Client: What is the target, and what are we starting from?

Consultant: The target is a YegP family protein from Angelakisella massiliensis, perhaps one domain of it.

Client: These are the two sequences.

Target: MEEGIFILTEDRAGEYRFRFQLRNGQILGSSEGYASKAGCRRGVESVRRNASKADIVEEGYGRCPKFELFSDRSGKFRFRLLASNGEAILASDAYSDVKQAEEACRKVQCLAISSPVEDHSV
Starting binder: NEYERIYERLLSIASALAPLYTELKKAGDGALSEEEARAMEKAMDRLFDLVEIYRSRWQESEEERRRQQQ

The two are predicted to dock like this:
Amino acid sequence: MEEGIFILTEDRAGEYRFRFQLRNGQILGSSEGYASKAGCRRGVESVRRNASKADIVEEGYGRCPKFELFSDRSGKFRFRLLASNGEAILASDAYSDVKQAEEACRKVQCLAISSPVEDHSV
Amino acid sequence: NEYERIYERLLSIASALAPLYTELKKAGDGALSEEEARAMEKAMDRLFDLVEIYRSRWQESEEERRRQQQ
Repeated sequence: MEEGIFILTEDRAGEYRFRFQLRNGQILGSSEGYASKAGCRRGVESVRRNASKADIVEEGYGRCPKFELFSDRSGKFRFRLLASNGEAILASDAYSDVKQAEEACRKVQCLAISSPVEDHSV
Repeated sequence: NEYERIYERLLSIASALAPLYTELKKAGDGALSEEEARAMEKAMDRLFDLVEIYRSRWQESEEERRRQQQ
């Protein structure tokens, strides 16, 4: 059974981030930096609440919450998850195949609410 | 499911307080003493720990229900 996990980290500048990954280590997406751990943990909850409700659409289409699929400048494919208020709360790395980016969206949709958080900021 | 209700209520409270704490932490310069900031950070951590506990209990109760339907 495929399982996900949120990993919460703190960088040297004191900013907090999370990444969402499969237990096998495959990273599906990462957050921006947060000024506080509380803000970062709220961001995890935002992914949990929005992911299952978000349709997968082309950039610029649909209503929030949504996964926007798009091509970057180098022709690779990425997604971002926009919360109901329009905030980007999770963004993927680049994929060479749009199907892989879309599948990553589906995994976040299905796994986020049941995925625990591990606090690696200590 | 009672665990889901408690999870949602705890999350609502934590989500409302998190921006206030973030704002105070960013101010940095006398909005909070270092002792007060540490106390608030610990309090916020404990609140989100409770959110995690009830999310976990809710998810476990859903898995048990699915198993009993087989």

Consultant: The binder is a 70-residue minibinder with two helices facing the target. Keep one caution in mind: the structures and the verdicts alike come from a prediction model's view of the interface, and nothing here is a lab result.

Client: What does the site look like?

Consultant: Mostly one target helix, running from K37 to R49, plus the stretch from I113 to V117. The helix is rich in positive charge (K37, R41, R42, R48, R49), with E45 as a lone acid and A38 and G39 as a small, uncharged patch. In the starting design, binder helix 1 lies along S36, A38, R42 and E45. Helix 2 sets F48 against A38, R41 and R42, and pairs its acids D45, D49 and E52 with the target's basic residues.

Client: The first trial is a single mutation on helix 2, E41R. What happens?

Consultant: It is predicted to be strongly deleterious, so the template stays as it is. E41 only grazes the target's Y16, and with R41 the model no longer settles on a placement for the binder. A likely reason is charge: the mutation swaps a negative side chain for a positive one near a basic site.

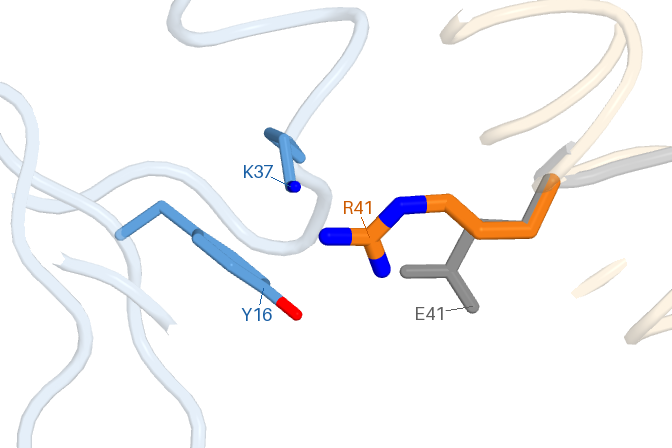
E41R on the earlier design's pose, with the old side chain in gray, the new one in orange, and target residues Y16 and K37 in blue. In every panel, a dashed line is a polar contact in that particular model; the description keeps to bonds found in a majority of the models.

Client: Next, three helix 2 mutations together: E41K, F48Y and R55K.

Consultant: This trio is much less likely to bind, by the model, and the template is kept. F48 covers A38, R41 and R42, while R55 lies against R48 and hydrogen-bonds to the backbone of I113. None of these contacts can be placed reliably in the variant. E41K again puts positive charge near a basic site, which may contribute, but the trial cannot say which mutation does the damage.

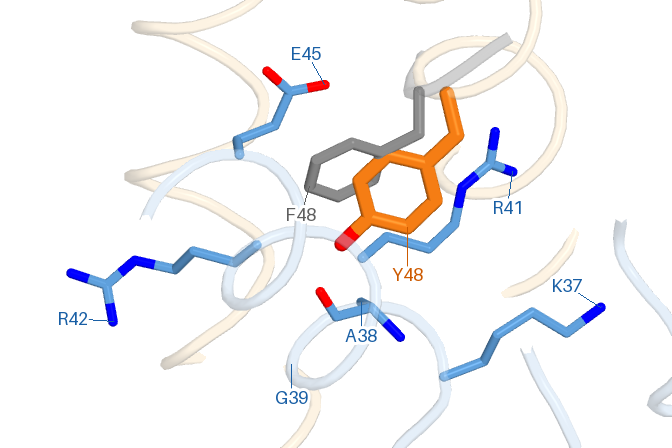
F48Y on the earlier design's pose, near target residues K37, A38, G39, R41, R42 and E45.

Client: What about E41Q with E52Q?

Consultant: The pair is expected to reduce affinity greatly, so neither mutation is carried forward. E52 forms a salt bridge with R48 and touches V117, although it also sits near the like-charged E45. Glutamine is close to glutamate in size but has no charge, so lost attraction to the basic helix is a plausible cause. The binder's placement is again uncertain, and the two mutations are not separated.

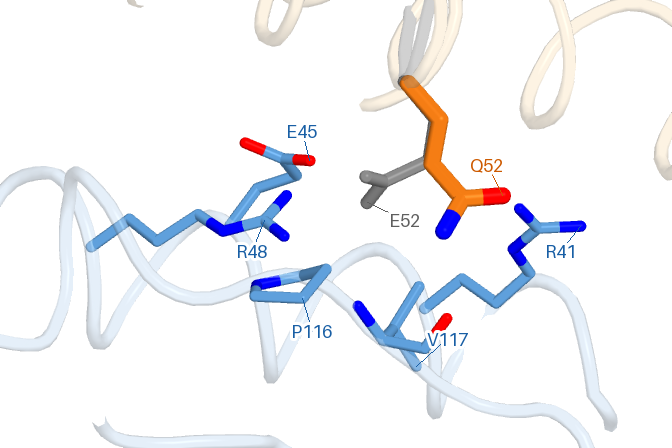
E52Q on the earlier design's pose, near target residues R41, E45, R48, P116 and V117.

Client: The fourth trial joins P19L on helix 1 to E52D on helix 2.

Consultant: Binding is predicted to be impaired, plainly but less drastically than in the trials so far, and the template holds. D52 keeps the salt bridge with R48 and adds one with R41, yet it no longer touches V117, perhaps because aspartate is shorter. L19 has only a marginal contact with R42, where P19 had a firmer one. On helix 1, S15 loses its backbone hydrogen bond to R42, A18 its contact with R42, and T22 its hydrogen bond to S36. New contacts from Y7 and R55 to E45 don't make up for this in the prediction.

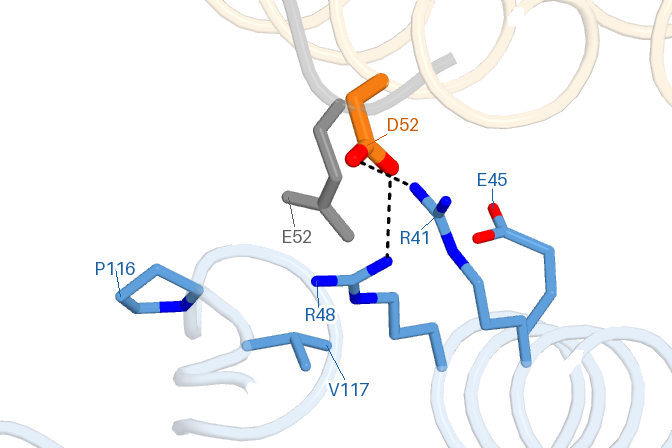
E52D, near target residues R41, E45, R48, P116 and V117.

Client: Then K25R with E52V?

Consultant: The model rates this far less likely to bind, and the template is unchanged. K25 touches S36 and hydrogen-bonds to the backbone of A35; R25 at least keeps the positive charge. V52 cannot form the salt bridge that E52 makes with R48, which is the likelier problem, though the pair is only tested together and has no dependable pose.

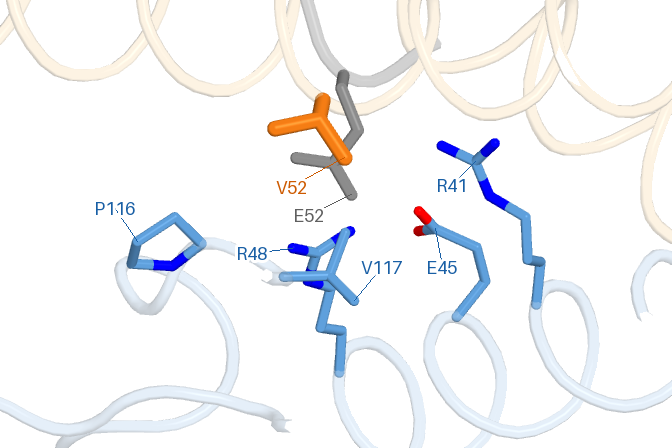
E52V on the earlier design's pose, near target residues R41, E45, R48, P116 and V117.

Client: Now D45R, F48W and R55K, all on helix 2.

Consultant: Together they are predicted to be severely deleterious, so the template stands. D45 pairs with both K37 and R41, and an arginine there would probably repel them. F48W keeps an aromatic ring but makes it larger, and R55K keeps the charge. With no reliable pose, their separate effects stay unknown.

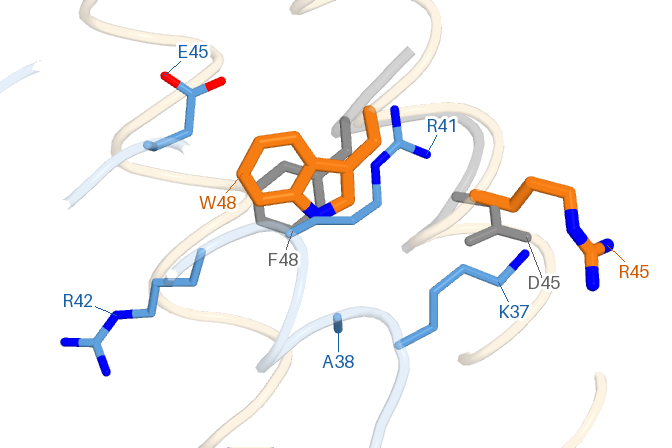
F48W and D45R on the earlier design's pose, near target residues K37, A38, R41, R42 and E45.

Client: Back to helix 1, with A18V alone.

Consultant: This one is expected to enhance affinity, and it becomes the new template. V18 keeps the contacts A18 has with A38 and R42. Valine is larger and still nonpolar, so it may fill the space beside A38 better. The contact list alone doesn't show the gain: S15 loses its backbone hydrogen bond to R42, P19 most of its contact with R42, and T22 its hydrogen bond to S36.

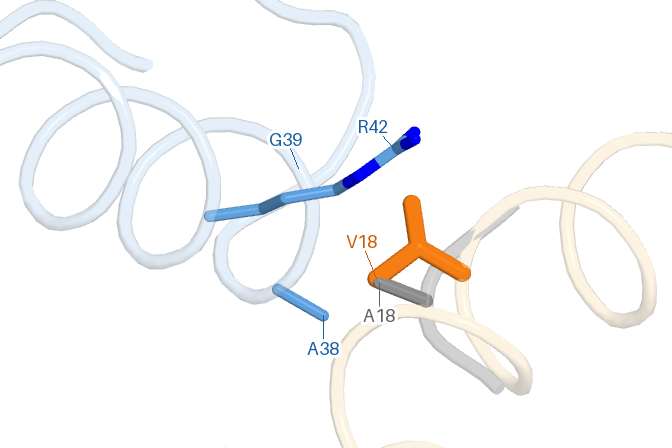
A18V, near target residues A38, G39 and R42.

Client: On that template, what does R55H do?

Consultant: Alone, it makes binding much less likely, by the model, and R55 is retained. R55 touches R48 and hydrogen-bonds to the backbone of I113, but it also brings like charge close to R48. Easing that clash might seem helpful, yet the model finds no trustworthy placement for the variant. The contacts don't explain why.

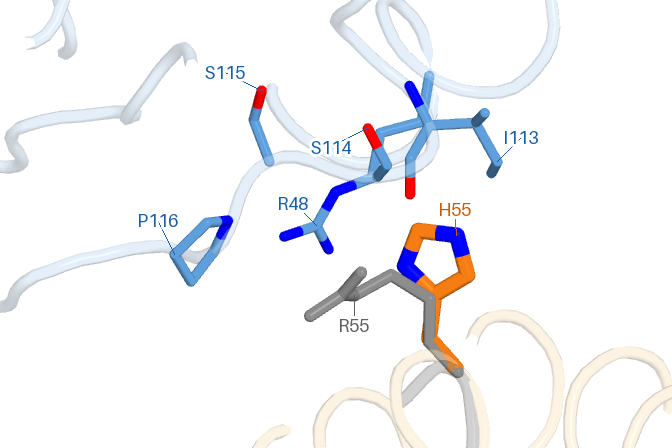
R55H on the earlier design's pose, near target residues R48, I113, S114, S115 and P116.

Client: And P19S with T22D, on helix 1?

Consultant: The pair is predicted to improve binding, so both mutations join the template. P19 has only a slight contact with R42 and T22 no steady one, whereas S19 hydrogen-bonds to R42 and D22 forms a salt bridge with it. Placing a negative and a polar group beside an arginine probably helps, though the two are not tested apart. S15 also regains its backbone hydrogen bond to R42. In exchange, D45 loses its salt bridge with K37 and its backbone hydrogen bond to R41.

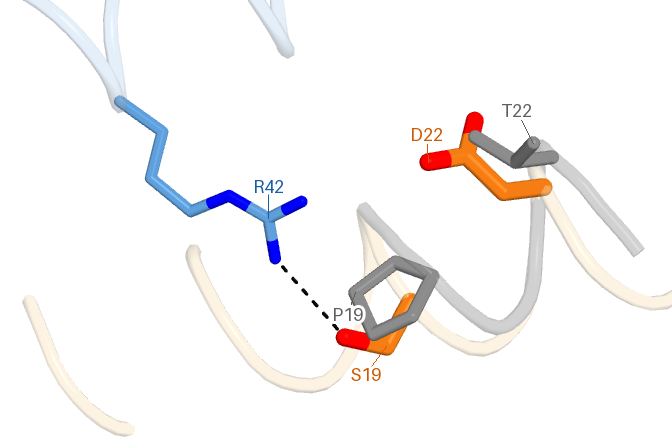
P19S and T22D, near target residue R42.

Client: What about N1M with E63R, near the two ends of the chain?

Consultant: They are predicted to be neutral, and the template is not changed. Neither position has a steady contact with the target before or after, which fits the lack of effect. Even the charge reversal at 63 seems to matter little there.

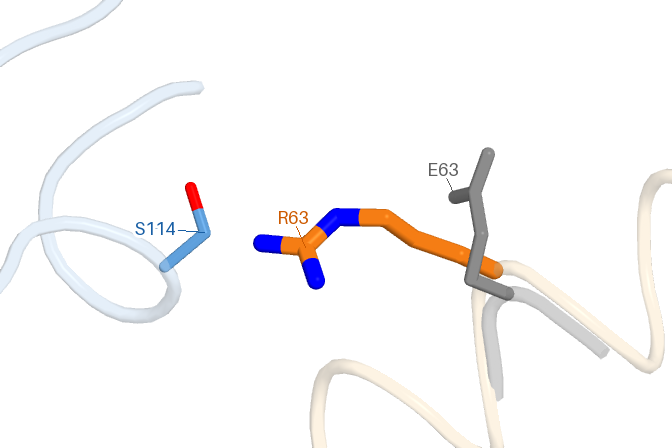
E63R, near target residue S114.

Client: Next come L11M, D49T and E52N.

Consultant: As a set they are expected to reduce affinity, and the template stays. M11 still touches E45, as L11 does. T49, however, has no steady contact where D49 has a salt bridge with R41, and N52 has only faint contacts where E52 pairs with R48. Losing two negative charges against a basic helix is a reasonable explanation, but the blame can't be divided. E8 gains a salt bridge with R49, while D22 loses its own with R42.

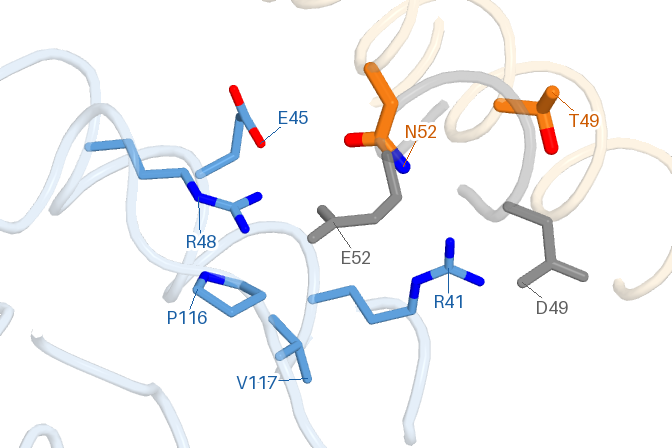
E52N and D49T, near target residues R41, E45, R48, P116 and V117.

Client: R55H returns, now with L17A and E35D.

Consultant: This time the combination is more likely to bind, by the model, and all three mutations enter the template. H55 hydrogen-bonds to R48, touches R48 and S114, and keeps the hydrogen bond to the backbone of I113. L17 and E35 have no steady target contact, and neither do their replacements. R55H alone fares very badly on the earlier template, so its effect seems to depend on the surrounding sequence. Whether the changes at 19 and 22 or those at 17 and 35 make the difference is not resolved.

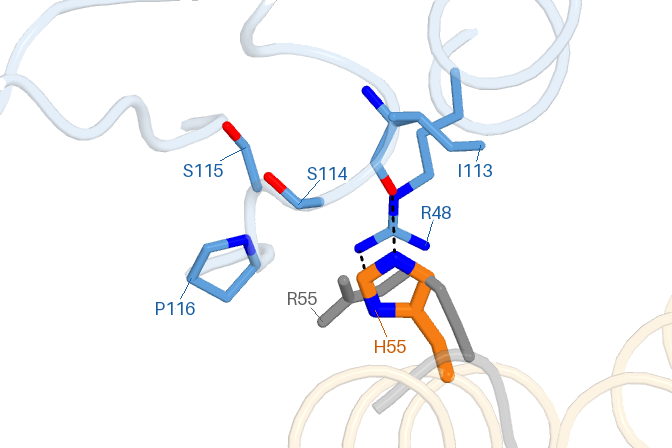
R55H, near target residues R48, I113, S114, S115 and P116.

Client: Does L11I change anything?

Consultant: Hardly: it is predicted to be neutral, and L11 remains. I11 keeps the contact with E45, and the two side chains are alike in size and polarity. S15 gains a contact with R42, while E52 loses its hydrogen bond to the backbone of V117.

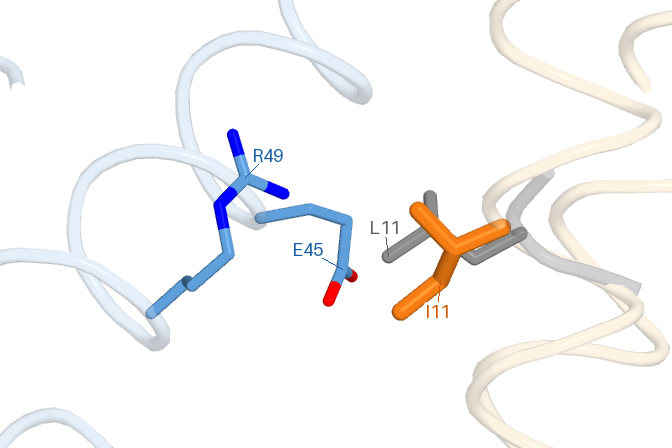
L11I, near target residues E45 and R49.

Client: Now F48I by itself.

Consultant: Binding is predicted to be badly impaired, and F48 is kept. I48 still touches R41 and R42 but loses A38 and the backbone hydrogen bond to R41. V18 also loses contact with A38. Isoleucine is smaller and has no aromatic ring, so it probably covers this patch less well.

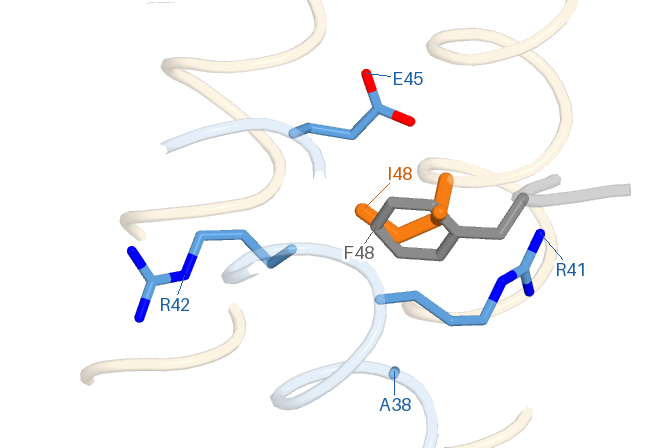
F48I, near target residues A38, R41, R42 and E45.

Client: Would V18I with F48L do any better?

Consultant: Not against the template, which is unchanged: the pair is expected to reduce affinity, though less severely than F48I. I18 keeps the contacts with A38 and R42. L48 keeps A38 and the backbone hydrogen bond to R41 but loses R42. The smaller, non-aromatic side chain at 48 is a likely contributor, but V18I is not tested alone.

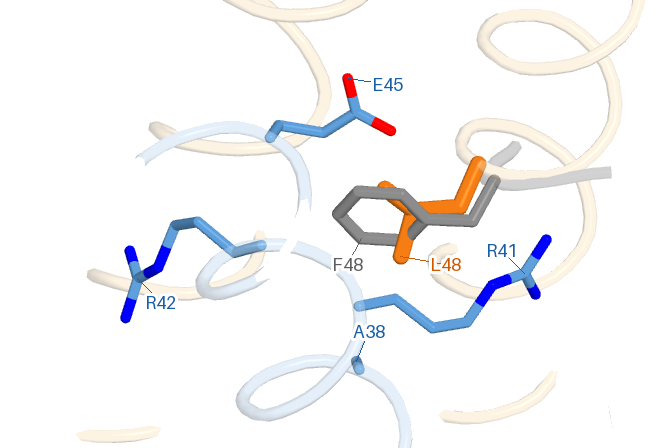
F48L, near target residues A38, R41, R42 and E45.

Client: And D45Q with F48I?

Consultant: That pair is predicted to be highly deleterious, and the template is retained. Q45 has only weak contact with A38 and R41, without the backbone hydrogen bond D45 makes to R41. I48 again loses A38. The hydrogen bonds from S15 and S19 to R42 disappear, as does D22's salt bridge. F48I is already this harmful alone, so the added cost of D45Q is unclear.

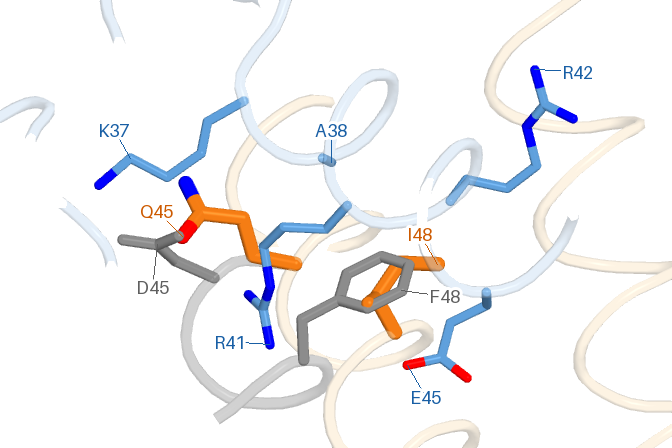
F48I and D45Q, near target residues K37, A38, R41, R42 and E45.

Client: Where does that leave the best design?

Consultant: It is the template formed by L17A, E35D and R55H on top of A18V, P19S and T22D. The model rates it far more likely to bind than the starting design, with a confident interface.

Best design: NEYERIYERLLSIASAAVSLYDELKKAGDGALSEDEARAMEKAMDRLFDLVEIYHSRWQESEEERRRQQQ

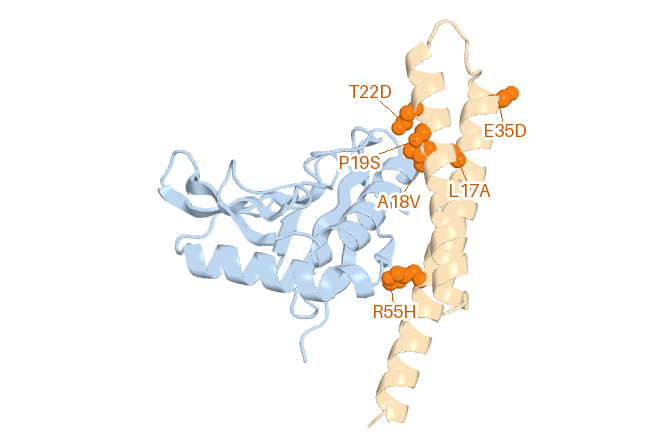
The whole complex, with the target in pale blue, the binder in pale orange, and side chains that differ from the start as orange spheres.

Client: So what does this target want from a binder?

Consultant: Above all, the predictions favor negative charge facing the basic helix. D49 pairs with R41, E52 with R48, and D22 with R42. Every replacement tried at E52 (Q, D, V and N) fares worse, though always alongside another mutation. D45 also looks worth keeping, but R and Q there, like T at 49, are only tested in company. E41 seems best left acidic: R fails alone, and K and Q fail in combinations.

Client: And the uncharged positions?

Consultant: Position 48 favors phenylalanine against A38, R41 and R42. Isoleucine is clearly worse alone, leucine is worse alongside V18I, and tyrosine and tryptophan fail only in mixed trials, so they are not settled. Position 18 favors valine over alanine, a modest nonpolar side chain beside A38. Position 11 needs a nonpolar side chain near E45, and leucine and isoleucine serve equally well. At 19, small and polar serine looks good together with D22, while leucine appears in a losing pair.

Client: What about 55, and what should a designer avoid?

Consultant: Histidine at 55 can serve R48, S114 and the backbone of I113, but only in the right background, so it should be retested whenever its neighbors change. The predictions advise against adding positive charge at 41 or 45, removing acids that pair with the target's arginines, and shrinking F48. Changes far from the interface, such as those at 1 and 63, are expected to matter little.